# Designing a minibinder around Cys50

Cys50 sits on a strand of the target, a molybdopterin oxidoreductase from Bacillota, where three hydrophobic side chains of the starting minibinder converge on it. Each variant of this 71-residue binder is made from the current lead and compared with it. All structures and binding outcomes here are computed predictions, with no assay behind them.

Target sequence: MKELVCIVCPNGCAMMIEEMGTSIKVSGNQCKRGEEFAVSEMIHPMRTICSTVKTNFPKVPVLPVRVSEEIPKDKISDVMREINKMVVTKPISIGDVIIENVLGLNVNIIATSNILKE

Starting binder: RKYSKEEIRAFKEVLREAWKRGDYREVFQEQDYYPEDIMLLMSEIMARLSRFKTKEELDAYLDERFAPYVQ

Computed backbone of the complex, before any changes:
């Protein structure tokens, strides 16, 4: 049983979502568009992730990073692959963009630590 | 913000295995089930793992960093 608020119209319907074997039961929606939104959220999960990126600084072999926004769960492996291709070669401050618009997802990979400046 | 002793032990074991391997990236491929505050903490710790020469040094550090999160 999962709770969700519809965002397709100003009514903001509170909905309940239940998986029933191979089907999804949606209740609380006032329209078909609300039902379709709820089903989409159940089958297209989004996640935030953190990772590390390689550096060429011997004392700091990896730098902590994160996605700037949620990404589709099924893109996580591809995003991690892009991060693993990168090597940071200059000092980076917290919040700096390491990879802009990764894989065209409109999401950046950003530094989460000042460890290179410490 | 608080986690059971069993959960904390599991998080620490992931970090110990990464430390032993020296490859700190693969552990995050499966962390979509970690709470966001734990993901941030673990990534910061991962960046510092190369500083530790012994398991005892690592364990002391992990105990210190995870202390605020233990029930």
């Amino acid at each position: 049983m999962k709770e969700l608020v519809c965002i397709v119209c100003p009514n903001g319907c509170a909905m309940m979502i239940e998986e029933m074997g191979t089907s999804i039961k949606v209740s609380g929606n006032q329209c078909k568009r609300g039902e379709e939104f709820a089903v989409s959220e159940m089958i297209h999960p989004m996640r935030t992730i953190c990772s590390t990126v390689k550096t060429n600084f011997p004392k700091v072999p990896v730098l902590p990073v994160r996605v700037s926004e949620e990404i589709p769960k099924d893109k996580i492996s591809d995003v991690m692959r892009e991060i693993n291709k990168m090597v940071v070669t200059k000092p980076i401050s917290i919040g700096d963009v390491i990879i802009e618009n990764v894989l065209g997802l409109n999401v950046n990979i950003i530094a989460t630590s000042n460890i290179l400046k410490e | 913000r608080k986690y059971s002793k069993e959960e904390i032990r599991a998080f620490k074991e992931v970090l110990r295995e990464a430390w032993k391997r020296g490859d700190y990236r693969e552990v995050f491929q499966e962390q979509d089930y970690y709470p966001e505050d734990i993901m941030l903490l673990m990534s910061e710790i991962m960046a510092r793992l190369s500083r530790f020469k012994t398991k005892e040094e690592l364990d002391a550090y992990l105990d210190e960093r995870f202390a605020p999160y233990v029930q």

## The face of the second helix

The first variant is Leu40Asp + Ser43Glu + Arg48Trp. In the binder's second helix, Leu40 rests against target Cys50 and Thr112, Ser43 grazes the Cys50 strand, and Arg48 lies on target Ile115 while forming a salt bridge with Glu118. The combination is predicted to weaken binding sharply. No reliable pose emerges. Burying two acids and losing the salt bridge could each contribute.

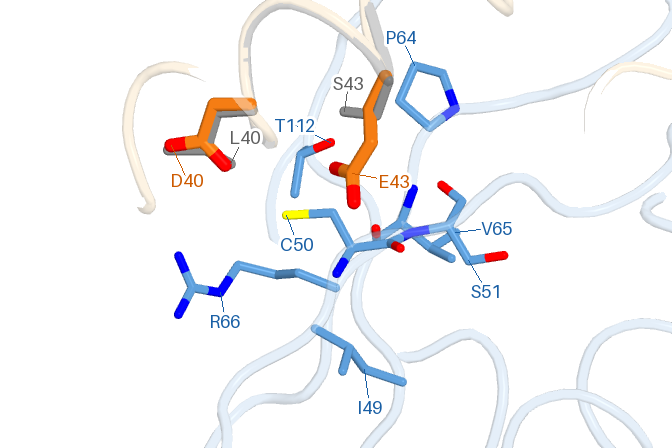
Ser43Glu and Leu40Asp overlaid on the earlier pose near target Cys50, Pro64 and Thr112, with old side chains gray, new ones orange and target residues blue. These views use one predicted model apiece and draw its polar contacts as dashes; a bond that most other predictions lack is treated as absent in the text.

Arg48Asp alone reverses the charge facing target Glu118. Predicted binding is again far weaker, with no dependable pose. A short acid probably cannot cover Ile115 as arginine does, and would repel Glu118.

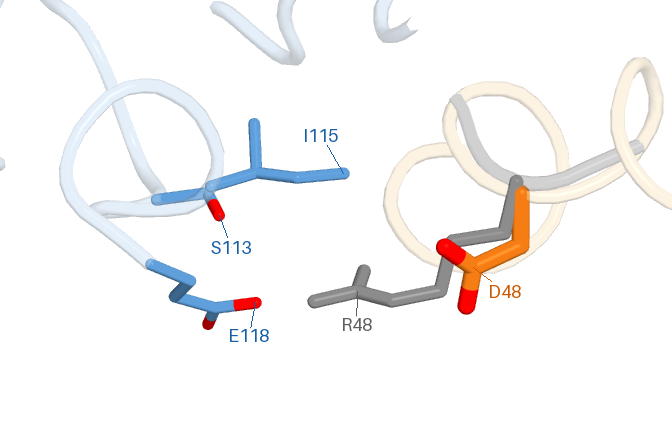
Arg48Asp overlaid on the earlier pose beside target Ile115 and Glu118.

Gln31Asn + Met39Leu changes a loop residue that skims target Ile49 and Cys50 and a helix residue that packs against both. The pair is predicted to strengthen binding and becomes the current lead. Asn31 makes no lasting contact, while Leu39 meets target Thr48 and Cys50. Binder Phe28 stops packing on Cys50, but new hydrogen bonds link binder Arg25 to target Thr52 and the binder's Glu26 backbone to target Ser51. Better seating of this segment may explain the gain, though neither replacement can be credited alone.

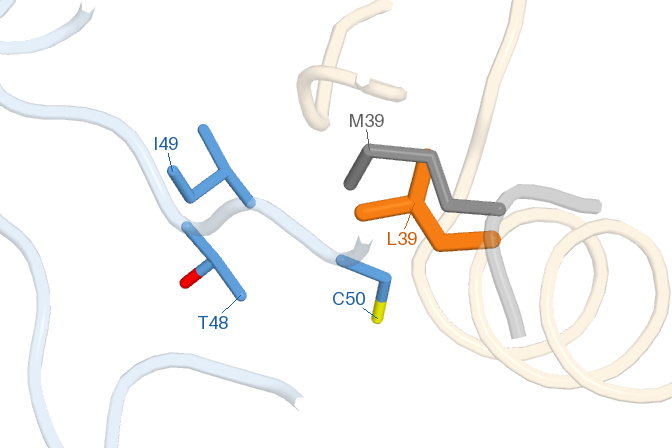
Met39Leu beside target Thr48, Ile49 and Cys50.

## The strand and its neighbors

Glu26Ser + Phe28Ile alters two binder strand residues whose backbones hydrogen-bond to target Ser51 and Cys50, respectively. Modelled binding weakens. Ile28 packs against Cys50, but Ser26 has no stable contact and binder Arg25 loses its bonds to Thr52, suggesting a looser pairing of the strands.

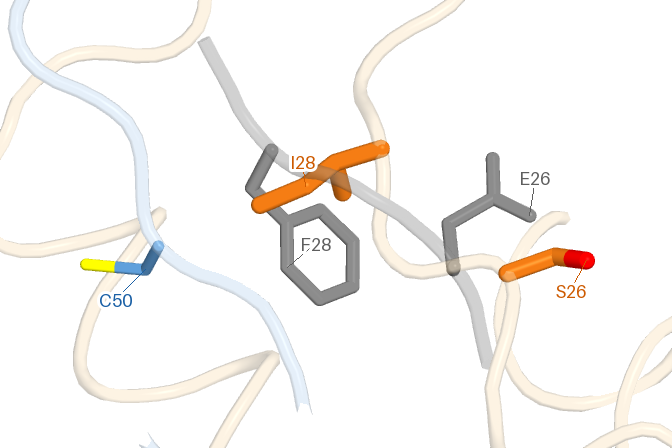
Phe28Ile and Glu26Ser with target Cys50.

Next comes Tyr24Phe + Leu40Ala + Arg48Glu. Binder Tyr24 lies against target Pro61 and Val62, with its backbone bonded to Thr52, while Leu40 covers Cys50 and Arg48 pairs with Glu118. This variant is predicted to weaken binding greatly and has no trustworthy pose. The acid at 48 is a likely contributor given Arg48Asp, but the other two effects cannot be separated.

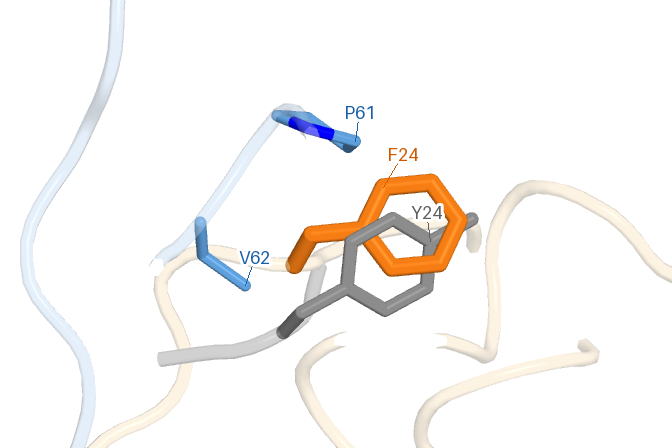
Tyr24Phe overlaid on the earlier pose by target Pro61 and Val62.

Phe28Ile now appears by itself, at the position whose backbone pairs with target Cys50. It is predicted to weaken binding. That backbone bond survives, but neighboring contacts go: binder Glu26 with Ser51, Val27 with Ile49, and one Arg25 bond to Thr52. Although isoleucine generally suits strands, its branched shape may shift this one.

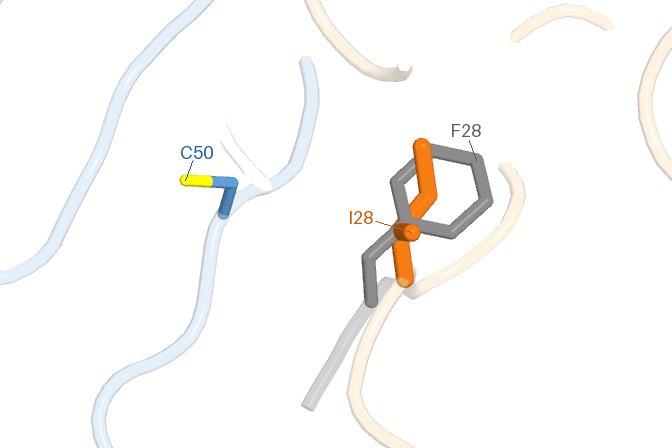
Phe28Ile next to target Cys50.

In Arg25Gln + Ala47Met, the binder's arginine hydrogen-bonds to target Thr52 and Asn84 and lies against Lys54, while the alanine nestles on Val62 and Pro64. Computed binding falls steeply, leaving no credible pose. Methionine may be too large for the alanine's niche, though losing the arginine could also matter.

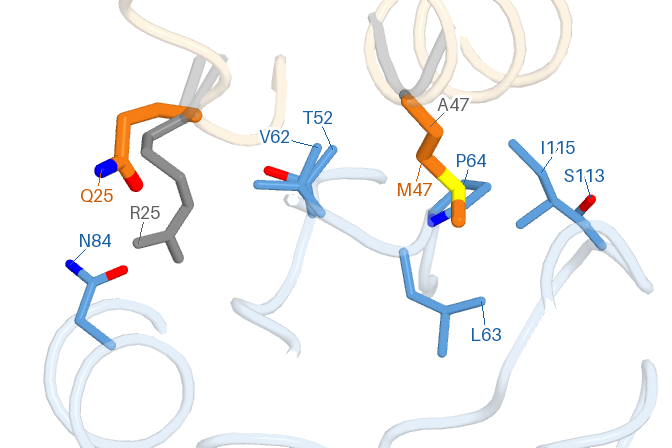
Arg25Gln and Ala47Met overlaid on the earlier pose among target Thr52, Val62, Pro64 and Asn84.

Val27Leu + Ala47Arg + Arg48Asn changes that same alanine, the arginine facing Glu118, and a strand valine touching target Ile49, Ser51 and Met80. The prediction is much weaker binding, with the pose uncertain. Crowding at 47 and a missing salt bridge are plausible causes, so little can be said about Leu27.

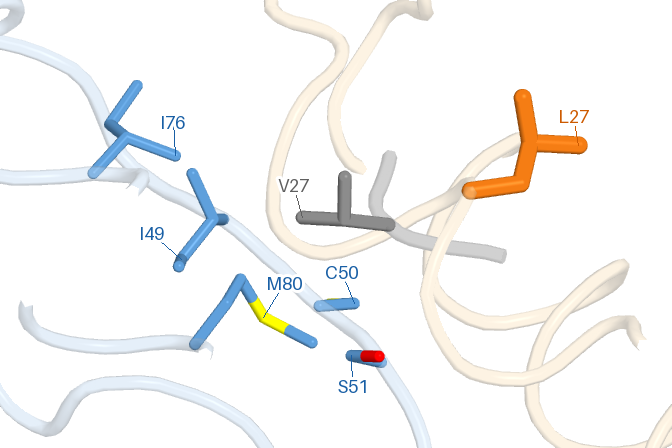
Val27Leu overlaid on the earlier pose near target Ile49, Ser51 and Met80.

Gln29Met + Glu30Pro falls at the strand's end. Binder Gln29 contacts target Ile49 and Ile76, and Glu30 hydrogen-bonds to Thr48, including backbone to backbone. The pair is predicted to weaken binding. Met29 keeps only Ile76, Pro30 lies against Ile49, and several contacts farther along the strand disappear. Proline has no backbone NH and restricts the chain's shape, which may disrupt the pairing.

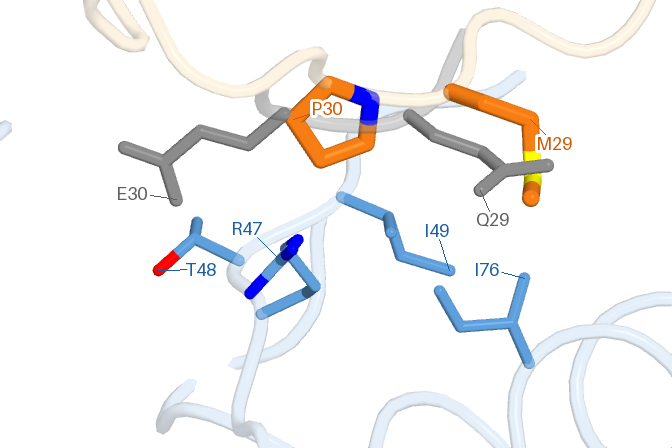
Gln29Met and Glu30Pro near target Thr48, Ile49 and Ile76, with the old binder overlaid on the new pose.

Arg25Ala + Glu36Gln replaces two charged binder residues, one bonded to target Thr52 and Asn84, the other salt-bridged to Arg66. Expected binding is weaker. Both new side chains only brush those partners, and either loss could be responsible.

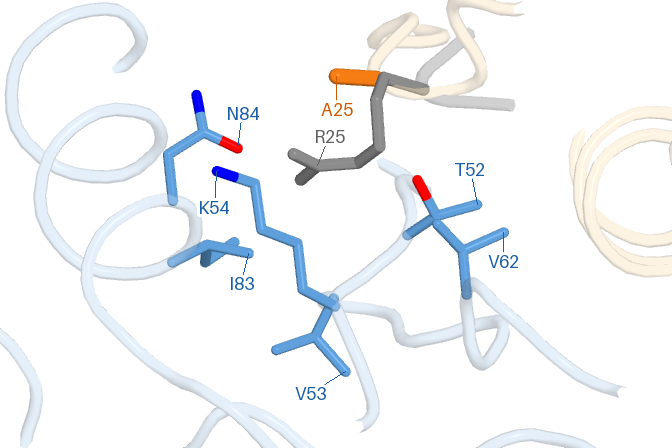
Arg25Ala near target Thr52, Lys54 and Asn84.

Glu26Ala changes a binder residue that contacts target Ser51 through its backbone. It is predicted to strengthen binding and joins the current lead. Ala26 keeps that bond and adds backbone pairing with Thr52, while binder Arg25 gives up its hydrogen bonds to Thr52 and Asn84. Longer strand pairing appears to outweigh them. Serine is small too, but came with Phe28Ile, so size alone is not established as the cause.

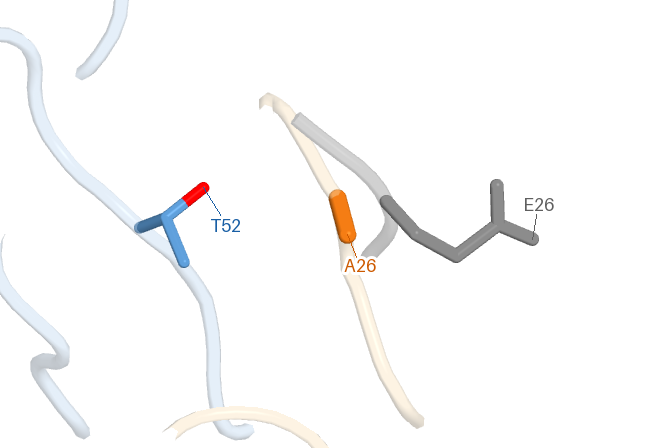
Glu26Ala beside target Thr52.

Glu30Leu replaces the binder acid that bonds to target Thr48 and sits near the like-charged Glu70. Predicted binding declines. Leucine retains the backbone pairing and packing but lacks the additional hydrogen bond to Thr48, which seems worth more than relief from repulsion.

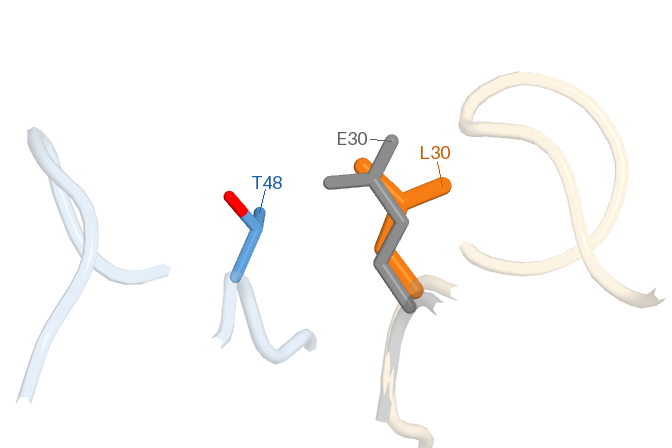
Glu30Leu beside target Thr48.

## The helix over Cys50 and Pro64

Ser43Ala removes a binder hydroxyl that lightly touches the target's Cys50 strand, Pro64 and Thr112. Predicted binding is essentially unchanged, and the current lead keeps serine. Alanine makes similar glancing contacts, so the hydroxyl probably adds little.

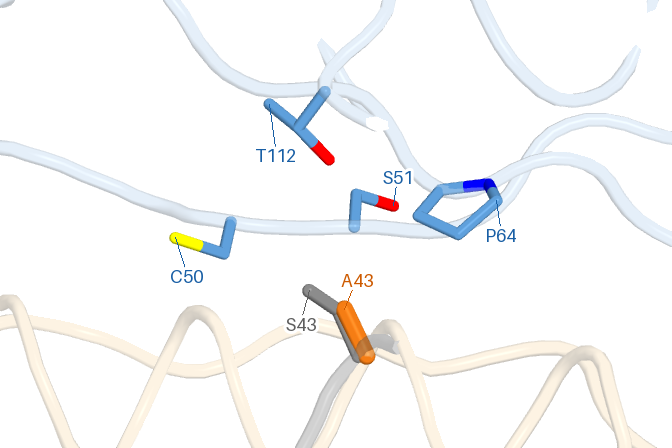
Ser43Ala among target Cys50, Ser51, Pro64 and Thr112.

Leu40Val shortens the binder side chain spanning target Cys50 and Thr112. This is predicted to weaken binding. Valine only grazes Cys50, suggesting that the position needs leucine's reach as well as its hydrophobicity.

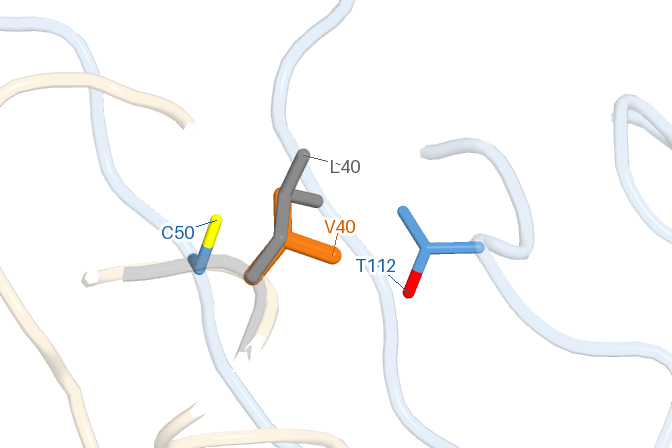
Leu40Val near target Cys50 and Thr112, with the old binder overlaid on the new pose.

Ser43Asp + Met46Gln + Arg48Gly alters the serine near Cys50, a methionine skimming target Thr52 and Val62, and the arginine on Ile115 and Glu118. Modelled binding weakens drastically, and no firm pose remains. Glycine removes the salt bridge and tends to destabilize helices, while aspartate may bury a charge.

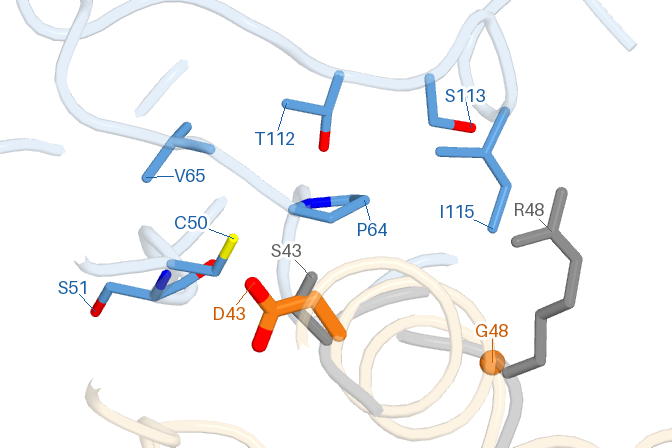
Arg48Gly and Ser43Asp overlaid on the earlier pose near target Cys50, Pro64 and Ile115.

Leu39Met + Glu44Asp + Ala67Lys restores the binder's original methionine. Leu39 now touches only target Cys50, Glu44 skims Pro64 and Ser113, and Ala67 in the third helix has no stable target contact. The variant is predicted to strengthen binding and becomes the current lead. Met39 spans target Thr48, Ile49 and Cys50, while the other two positions gain no contacts. Broader packing may help, but it is not isolated here, and the opposite replacement was part of an earlier gain.

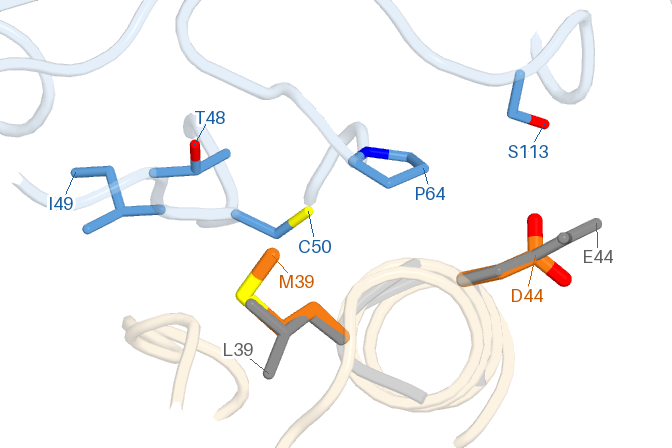
Leu39Met and Glu44Asp with target Thr48, Ile49, Cys50, Pro64 and Ser113.

Glu36Arg + Leu40Phe + Arg48Glu reverses the binder charges facing target Arg66 and Glu118 and enlarges the leucine on Cys50 and Thr112. It is predicted to weaken binding severely. Phe40 packs against Cys50 and Arg66, Arg36 scarcely reaches Thr48, and Glu48 stays on Ile115 but sits near the like-charged Glu118. Losing both salt bridges is a likely explanation.

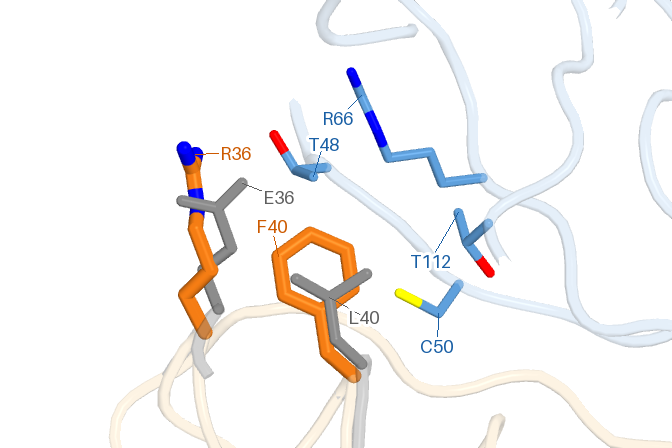
Leu40Phe and Glu36Arg near target Thr48, Cys50, Arg66 and Thr112.

## The whole interface

The best design carries Glu26Ala + Gln31Asn + Glu44Asp + Ala67Lys, with position 39 back at methionine. Its modelled interface is confident, and its predicted binding is far stronger than that of the start.

Final binder: RKYSKEEIRAFKEVLREAWKRGDYRAVFQENDYYPEDIMLLMSDIMARLSRFKTKEELDAYLDERFKPYVQ

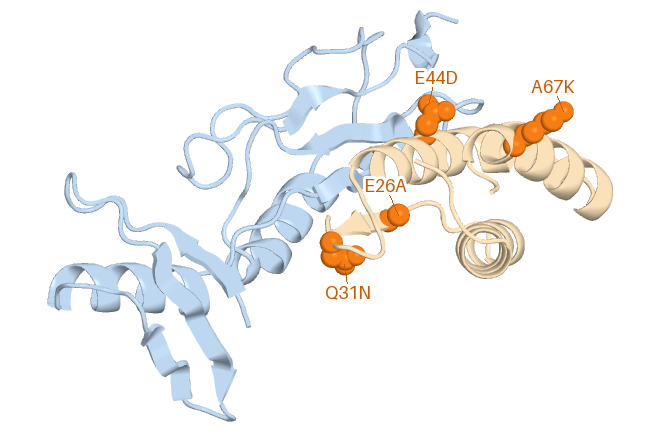
The final complex, with the target pale blue, the binder pale orange and side chains that differ from the start as orange spheres.

The predictions favor a binder strand whose backbone at positions 26, 28 and 30 pairs with target Thr52, Cys50 and Thr48. Alanine is preferred to glutamate at 26, phenylalanine to isoleucine at 28, and hydrogen-bonding glutamate to leucine at 30. Between them, binder Val27 and Gln29 cover target Ile49, Ile76 and Met80.

On the helix, they favor leucine's reach at 40, a hydrophobic neighbor at 39, and arginine at 48 for target Ile115 and Glu118, where an acid is the clearest thing to avoid. With less certainty, since the evidence comes from combined replacements, they also favor keeping an acid at 36 opposite target Arg66 and avoiding acids at 43, bulk at 47 and proline at 30.